# Designing a minibinder against a CarD family transcriptional regulator

This site on a CarD family transcriptional regulator poses a problem of mixed chemistry. Greasy side chains lie among charged ones, and a binder must cover the former without stranding the latter away from water.

Target sequence: MYTVGDKVVYPMHGAGVIEKIEEKKILGETRKYYILKLPCGDMKVMIPVENSNDVGVREIISEEELKGVLSALKDDSSQMPSNWNRRYRENMEKLKTGDVMEVAEVVRNLVRMDRQKKLSTGEKKMLTNAKQILLSEIILVRDIGQNEANDIIDRAI

Starting design, 70 residues: SSSEEIDEAIEELERAIENGSPAELIEQLLELLVALERKGPPFFVVVESKNPKIMKEHARDVVEEVREAQ

Modelled complex:
């Protein structure tokens, strides 16, 4: 159970702050939703309170854990399939876990492939999304701006 | 019957994608989410934005995911 002001991560969308808990009547049934305010843009995510653990919501990582994530960004790229379809599916599965180390691995590998101009259009979109996910968590862990967080990611890879 | 409810919810959502406001899209997405609960834990959440482009893209992604899961 989270409360207003808690900093949490939702898989595929990133980290945000619980702005409020709302009740909505949907098809005659009253349900509660966390309203998660994302740090960049004018976007919020509605998360069902009753089954938030089932959808993979977690608290943001610690500063110590973030240092480990940034270290992983410096590591050599891991092996990826040469086949575009298999590579896309494997990276998508990693992003869906919501595990920050999995997200970091995807960002690292795809940035380095992008530098070699080897990404498909779909993979460029995936990289943009994956980078936003990682960016949002860094912003909230360190309480910094988007530009500073982006510099941290770029310098670590 | 539950499959019919999901199909009807998808049709309403697709109609809202073409002609609906962000608020109508949010409502239709929440109705689809509720319809899917009877089959198990939901595998998506509803994005809330006042930007129609963001809402339409999100709704299209949800339709694709639900159809692939069917």
């Amino acid at each position: 159970m989270y409360t207003v002001g808690d900093k949490v991560v939702y898989p595929m969308h990133g980290a945000g702050v619980i702005e409020k808990i709302e009740e909505k009547k949907i098809l005659g049934e009253t349900r509660k939703y966390y309203i998660l305010k994302l740090p960049c843009g004018d976007m919020k995510v509605m998360i069902p309170v009753e089954n938030s653990n089932d959808v993979g919501v977690r608290e943001i990582i610690s500063e110590e854990e973030l240092k480990g994530v940034l270290s992983a960004l410096k590591d050599d790229s891991s092996q990826m399939p040469s086949n575009w379809n298999r590579r896309y599916r494997e990276n998508m599965e990693k992003l869906k876990t919501g595990d920050v180390m999995e997200v970091a691995e995807v960002v690292r590998n795809l940035v380095r492939m992008d530098r070699q101009k080897k990404l498909s259009t779909g993979e460029k979109k995936m990289l943009t999304n994956a980078k936003q996910i990682l960016l949002s968590e860094i912003i909230l862990v360190r309480d910094i701006g988007q530009n500073e967080a982006n510099d941290i990611i770029d310098r670590a890879i | 019957s539950s499959s019919e409810e999901i199909d009807e919810a998808i049709e309403e959502l697709e109609r809202a994608i073409e002609n609906g406001s962000p608020a109508e899209l949010i409502e239709q997405l929440l109705e689809l989410l509720v319809a899917l609960e009877r089959k198990g834990p939901p595998f998506f959440v509803v994005v809330e934005s006042k930007n129609p482009k963001i809402m339409k893209e999100h709704a299209r992604d949800v339709v694709e995911e639900v159809r692939e899961a069917q």

All structures are models, and whether a replacement strengthens, weakens or preserves binding is computed rather than measured. Residues belong to the binder unless identified as the target's.

At the start, the binder's second helix lies against target I26, L27 and R31, its short strand pairs with the backbone of target K44 and M46, and its third helix reaches target K125.

## Trial 1

Problem: Is E31D expected to increase the binder's affinity for the target?

Solution: No; a decrease is expected. In the second helix, both acids touch target L27, while loop residue P41 loses target D54. The contacts explain little, though aspartate's poorer fit to helices may matter. The starting design remains the current lead.

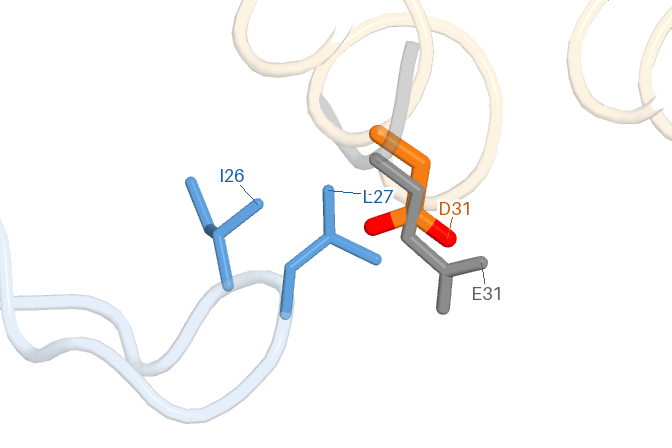
E31D beside target I26 and L27, with the old side chain gray, the new one orange and target residues blue. These views use one predicted model apiece and draw its polar contacts as dashes; the discussion ignores those that don't recur across predictions.

## Trial 2

Problem: A colleague thinks the L33M variant binds more poorly than the current lead. Does the prediction agree?

Solution: No, it is predicted to bind far more strongly. Leucine in the second helix only grazes target Y33 and P48, whereas methionine settles against that proline. Its longer, flexible chain probably reaches nonpolar surface more easily. L33M is carried forward.

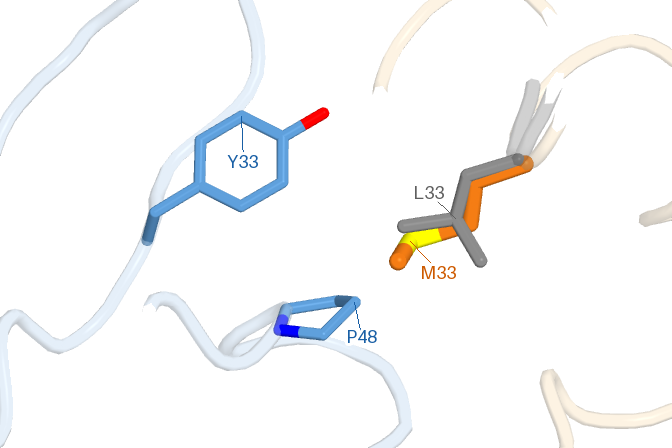
L33M with target Y33 and P48.

## Trial 3

Problem: If we introduce E31V+E37M+K50S+H58E, should we expect the binder to improve?

Solution: Yes, improvement is expected. V31 adds target I26 to its contact with target L27. M37 trades a salt bridge to target R31 for packing against that residue and target P48. Loop residue S50, like the lysine before it, hydrogen-bonds to target D42, and E58 in the third helix turns a faint contact with target H13 into a hydrogen bond. Unchanged R38 now engages target L27 and E29. No replacement can take sole credit, and all four are kept.

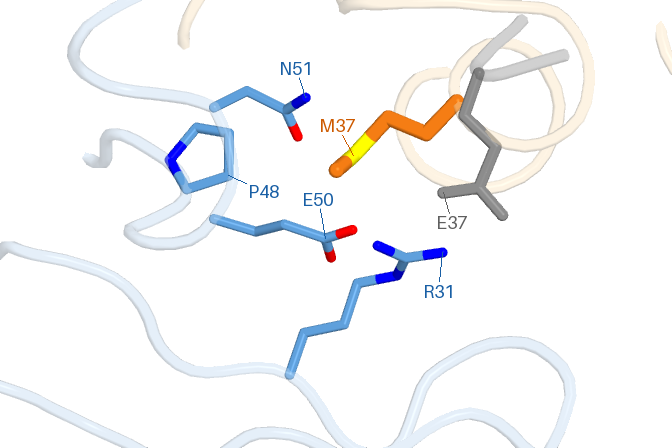
E37M among target R31, P48, E50 and N51.

## Trial 4

Problem: Is R38Y+I54L expected to raise affinity?

Solution: No; a large decrease is expected. R38, in the second helix, lies against target L27, hydrogen-bonds to its backbone and forms a salt bridge with target E29. Uncharged tyrosine keeps none of this, a plausible cause. In the third helix, position 54 also loosens its hold on target M43. The current lead stands.

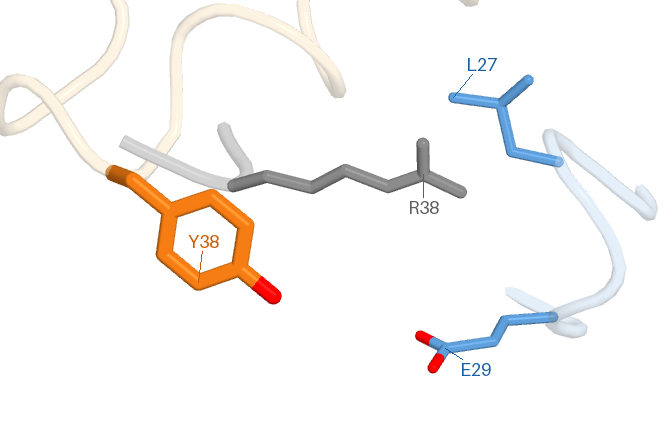
R38Y with target L27 and E29.

## Trial 5

Problem: Is my colleague right that M33D+V34I+R38K+E48W should bind more poorly than the current lead?

Solution: Yes, weaker binding is predicted. D33 gains polar bonds to target R31 and Y33, I34 reaches target E29 and R31, and W48 on the strand rests against target D42 and K44. However, positions 33 and 37 both leave target P48, and K38 loses arginine's interactions. These losses may outweigh the gains. Nothing is kept.

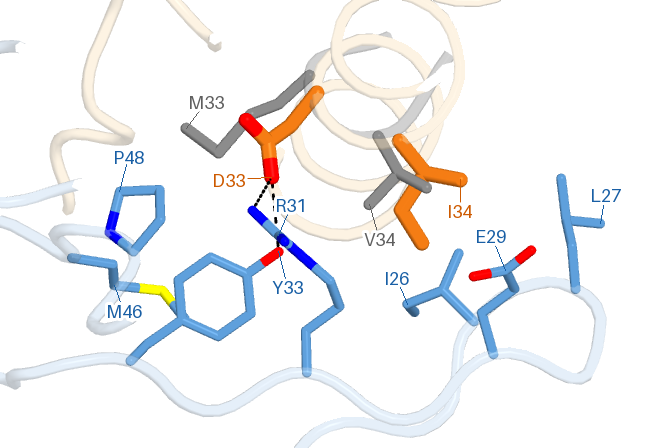
V34I and M33D near target I26, R31, Y33 and P48.

## Trial 6

Problem: Should we expect V34F+V45L+N51S+E58T to improve the binder?

Solution: No, expect a steep decline. F34 shifts from target L27 toward target R31 and P48, loop residue L45 exchanges target I47 for target H13, and T58 loses the hydrogen bond to that histidine. Position 51 makes no lasting contact either way. Extra bulk may displace neighbours, since M37 and R38 also lose interactions. The current lead stays.

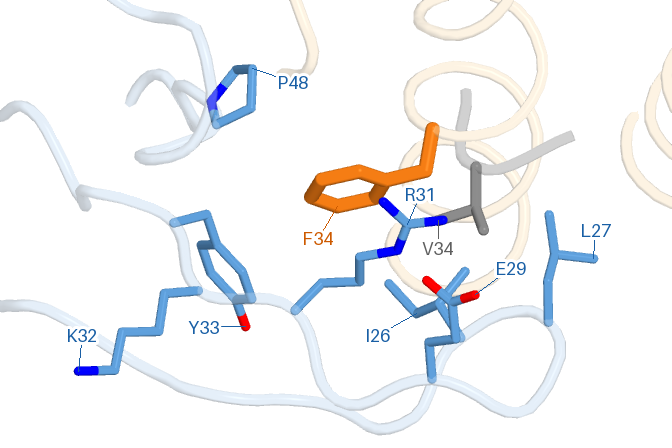
V34F near target I26, L27, R31 and P48.

## Trial 7

Problem: Is M37I+R38K+F44L+E48F expected to increase affinity?

Solution: No; a large decrease is expected. I37 keeps methionine's partners, loop position 44 still only brushes target Y10, and F48 adds packing against target K44 and M46. K38 retains the salt bridge but loses target L27, suggesting that charge alone cannot replace arginine. L30 and V31 also lose contacts, so the cause is uncertain. The variant is dropped.

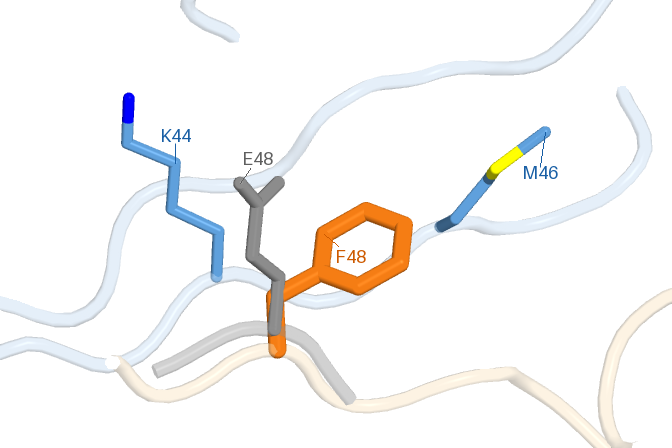
E48F with target K44 and M46.

## Trial 8

Problem: Is it true that I26E+F44L+V46R+S49D is predicted to bind more poorly than the current lead?

Solution: Yes, far more poorly, and the model cannot place the binder reliably. In the current lead, V46 pairs with the backbone of target M46 and lies against its side chain, while the other three positions make only slight contact. New charges near that methionine may be unwelcome, but this is conjecture. The current lead holds.

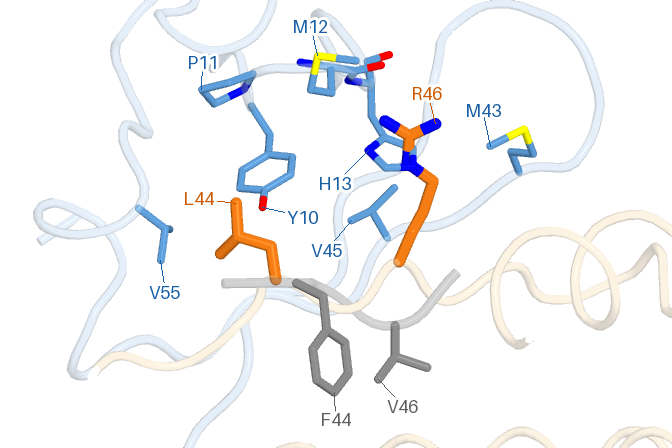
V46R and F44L laid onto the earlier design's pose, near target Y10, H13, M43 and V45.

## Trial 9

Problem: If we introduce F44Y+I54M+E57M+E58L, should the binder improve?

Solution: No, expect a large decline. Y44 gains packing against target Y10 and H13. In the third helix, M54 loses target M43, L58 takes it up but gives up the hydrogen bond to target H13, and position 57 stays disengaged. Losing that bond and two negative charges may contribute. None of these is kept.

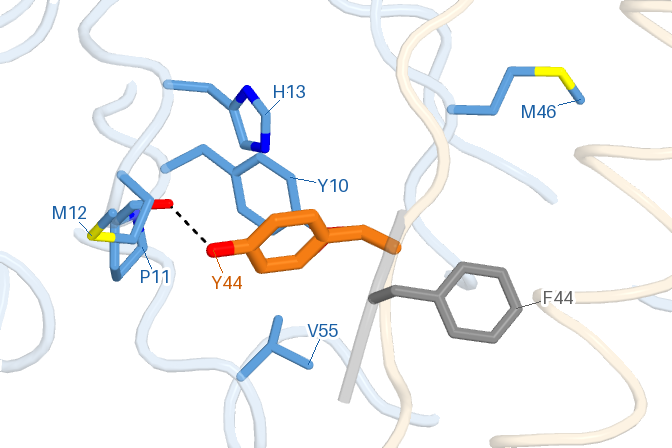
F44Y near target Y10, M12 and H13.

## Trial 10

Problem: Is I26V+V45A expected to increase affinity?

Solution: Yes, an increase is expected. Position 26, in the second helix, still just skims target M46. A45 gives up target V45 but stays against target Y10 and I47 and gains a backbone hydrogen bond to the tyrosine. A smaller side chain may let the loop approach more closely, although neither replacement is tested alone. Both enter the current lead.

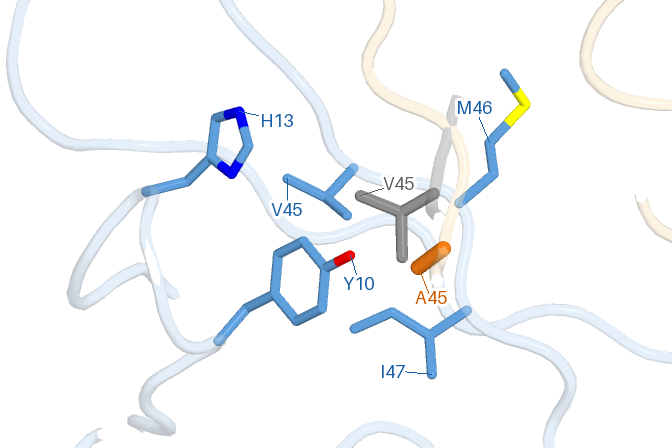
V45A among target Y10, H13, V45 and I47.

## Trial 11

Problem: My colleague expects M33F+R38K+V47E+E48Q to bind more poorly than the current lead. Do the models agree?

Solution: Yes, much weaker binding is predicted, and the binder shifts position. F33 exchanges target Y33 for target V55, K38 loses arginine's partners, and E47 moves from target H13 to target M43. Q48 preserves the strand pairing. V34 comes away from target I26 and L27, so the shift may cost nonpolar coverage. The variant is dropped.

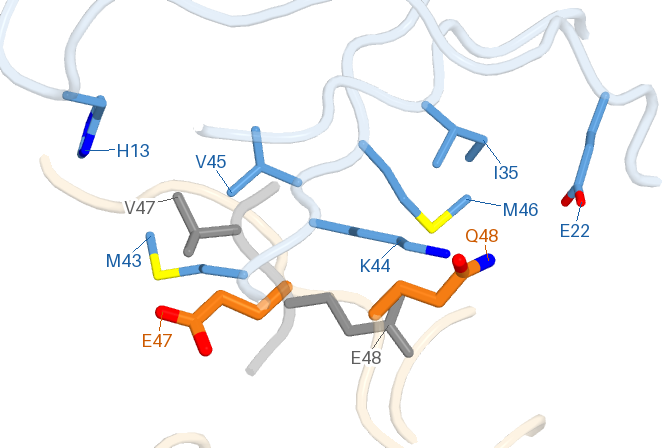
E48Q and V47E near target H13, M43, K44 and M46.

## Trial 12

Problem: Should we expect improvement from F44G+I54Y?

Solution: No, expect a sharp decline. Where the old side chains make only light contact, G44 forms a backbone hydrogen bond to target Y10 and Y54 presses against target M43. Yet P41 and P42 lose target D54 and V55, perhaps because glycine loosens their loop. The current lead stays.

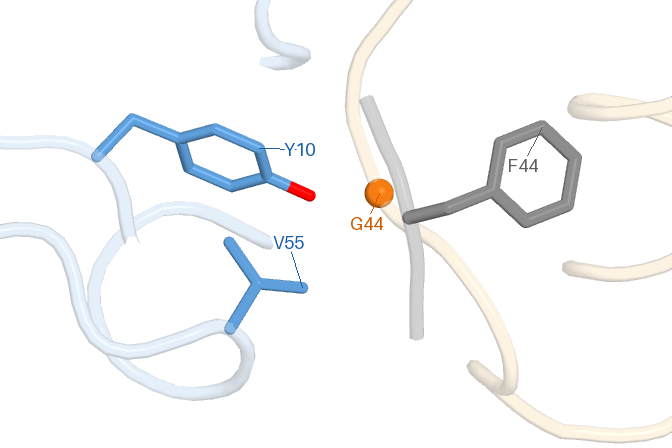
F44G with target Y10 and V55.

## Trial 13

Problem: Is R38L+A45F expected to raise affinity?

Solution: No; a large decrease is expected, and no trustworthy complex emerges. Leucine cannot supply arginine's polar bonds, and phenylalanine may crowd the space that alanine occupies beside target Y10 and I47. Either could be responsible, and neither is kept.

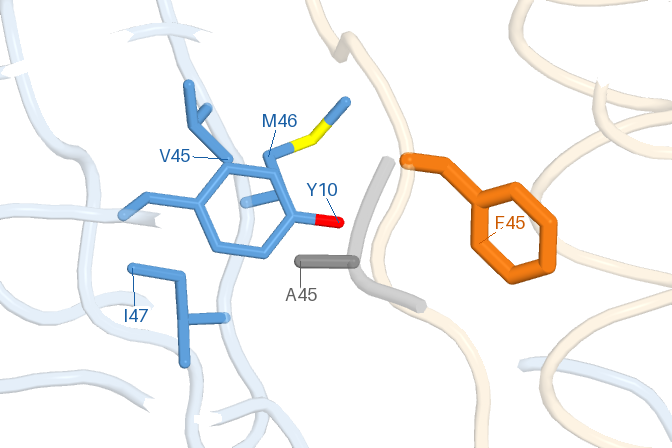
A45F laid onto the earlier design's pose, near target Y10, V45 and I47.

## Trial 14

Problem: Is it true that I54L should bind more poorly than the current lead?

Solution: Yes, weaker binding is predicted. Leucine makes fuller contact with target M43, but A45 loses target I47 and E57 loses a salt bridge to target K125 present in the current lead. The altered branching may nudge the third helix. I54 stays.

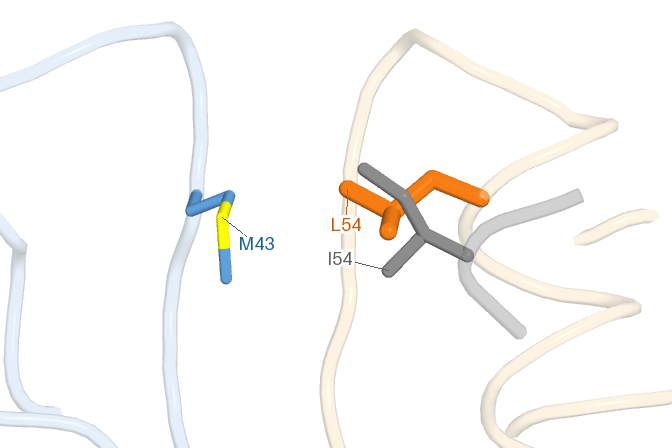
I54L beside target M43.

## Trial 15

Problem: If we introduce A59S, should we expect the binder to improve?

Solution: No, expect a decline. Neither residue holds a contact with the target, so any effect is probably indirect: serine may destabilize the third helix. P42 loses target V55, and V46 loses its packing against target M46. A59 stays.

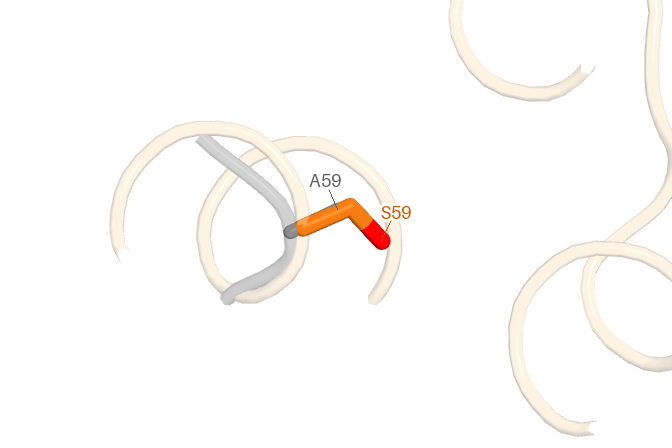
A59S, with no target residue close enough to be drawn.

## Trial 16

Problem: Is V26Y+M33I+V46Y+E68K expected to increase affinity?

Solution: No; a large decrease is expected, without a dependable model of the complex. V26 and V46 both border target M46, where two tyrosines might not fit. The variant also removes the methionine against target Y33 and P48 and reverses a charge near target R89. These effects cannot be separated, and the variant is dropped.

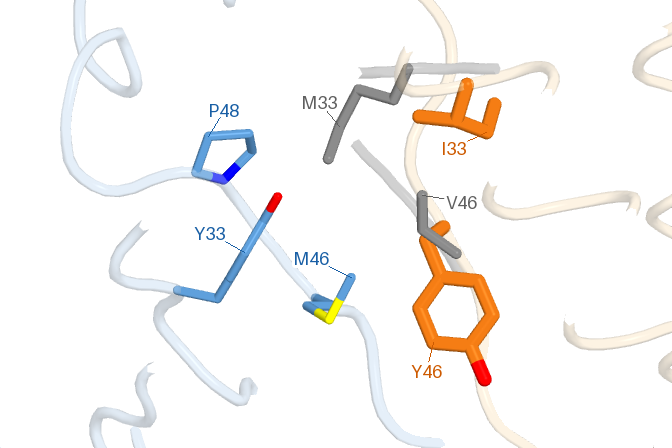
V46Y and M33I near target Y33, M46 and P48.

## What this target wants from a binder

The best design, from trial 10, carries I26V+E31V+L33M+E37M+V45A+K50S+H58E and is predicted to bind far more strongly than the start, with a confidently modelled interface.

Final sequence: SSSEEIDEAIEELERAIENGSPAELVEQLLVLMVALMRKGPPFFAVVESSNPKIMKEEARDVVEEVREAQ

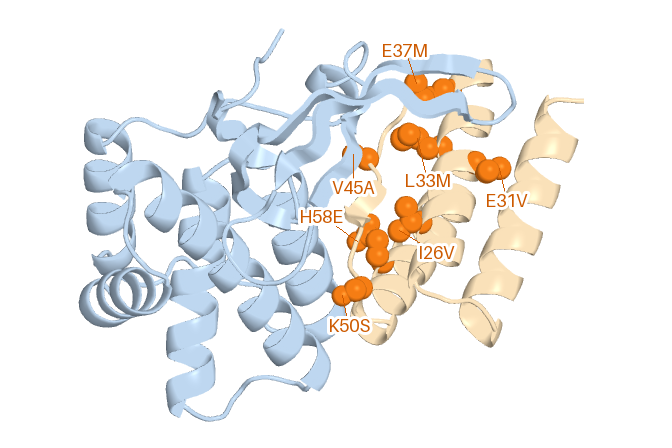
The final complex, with the target pale blue, the binder pale orange and side chains that differ from the start as orange spheres.

The predictions favor a nonpolar face on the second helix. L30, V31 and V34 cover target I26 and L27, while M33 and M37 meet target P48. Methionine at 33 is the only improvement shown in isolation. Arginine suits position 38, bonding to both target E29 and the backbone of target L27.

In the loop and strand, the models favor P41 and P42 against target D54 and V55, a small residue at 45 beside target Y10, and backbone pairing through V46 and E48. Polar side chains complete the interface: S50 with target D42, and the acidic E57, E58 and E65 with target K125, H13 and K96, respectively.

The predictions disfavor E31D, I54L and A59S individually. Replacing R38 or enlarging positions 45 or 46 also looks risky, though that evidence comes only from combined replacements. A new local contact is no guarantee of better predicted binding when the rest of the interface loosens.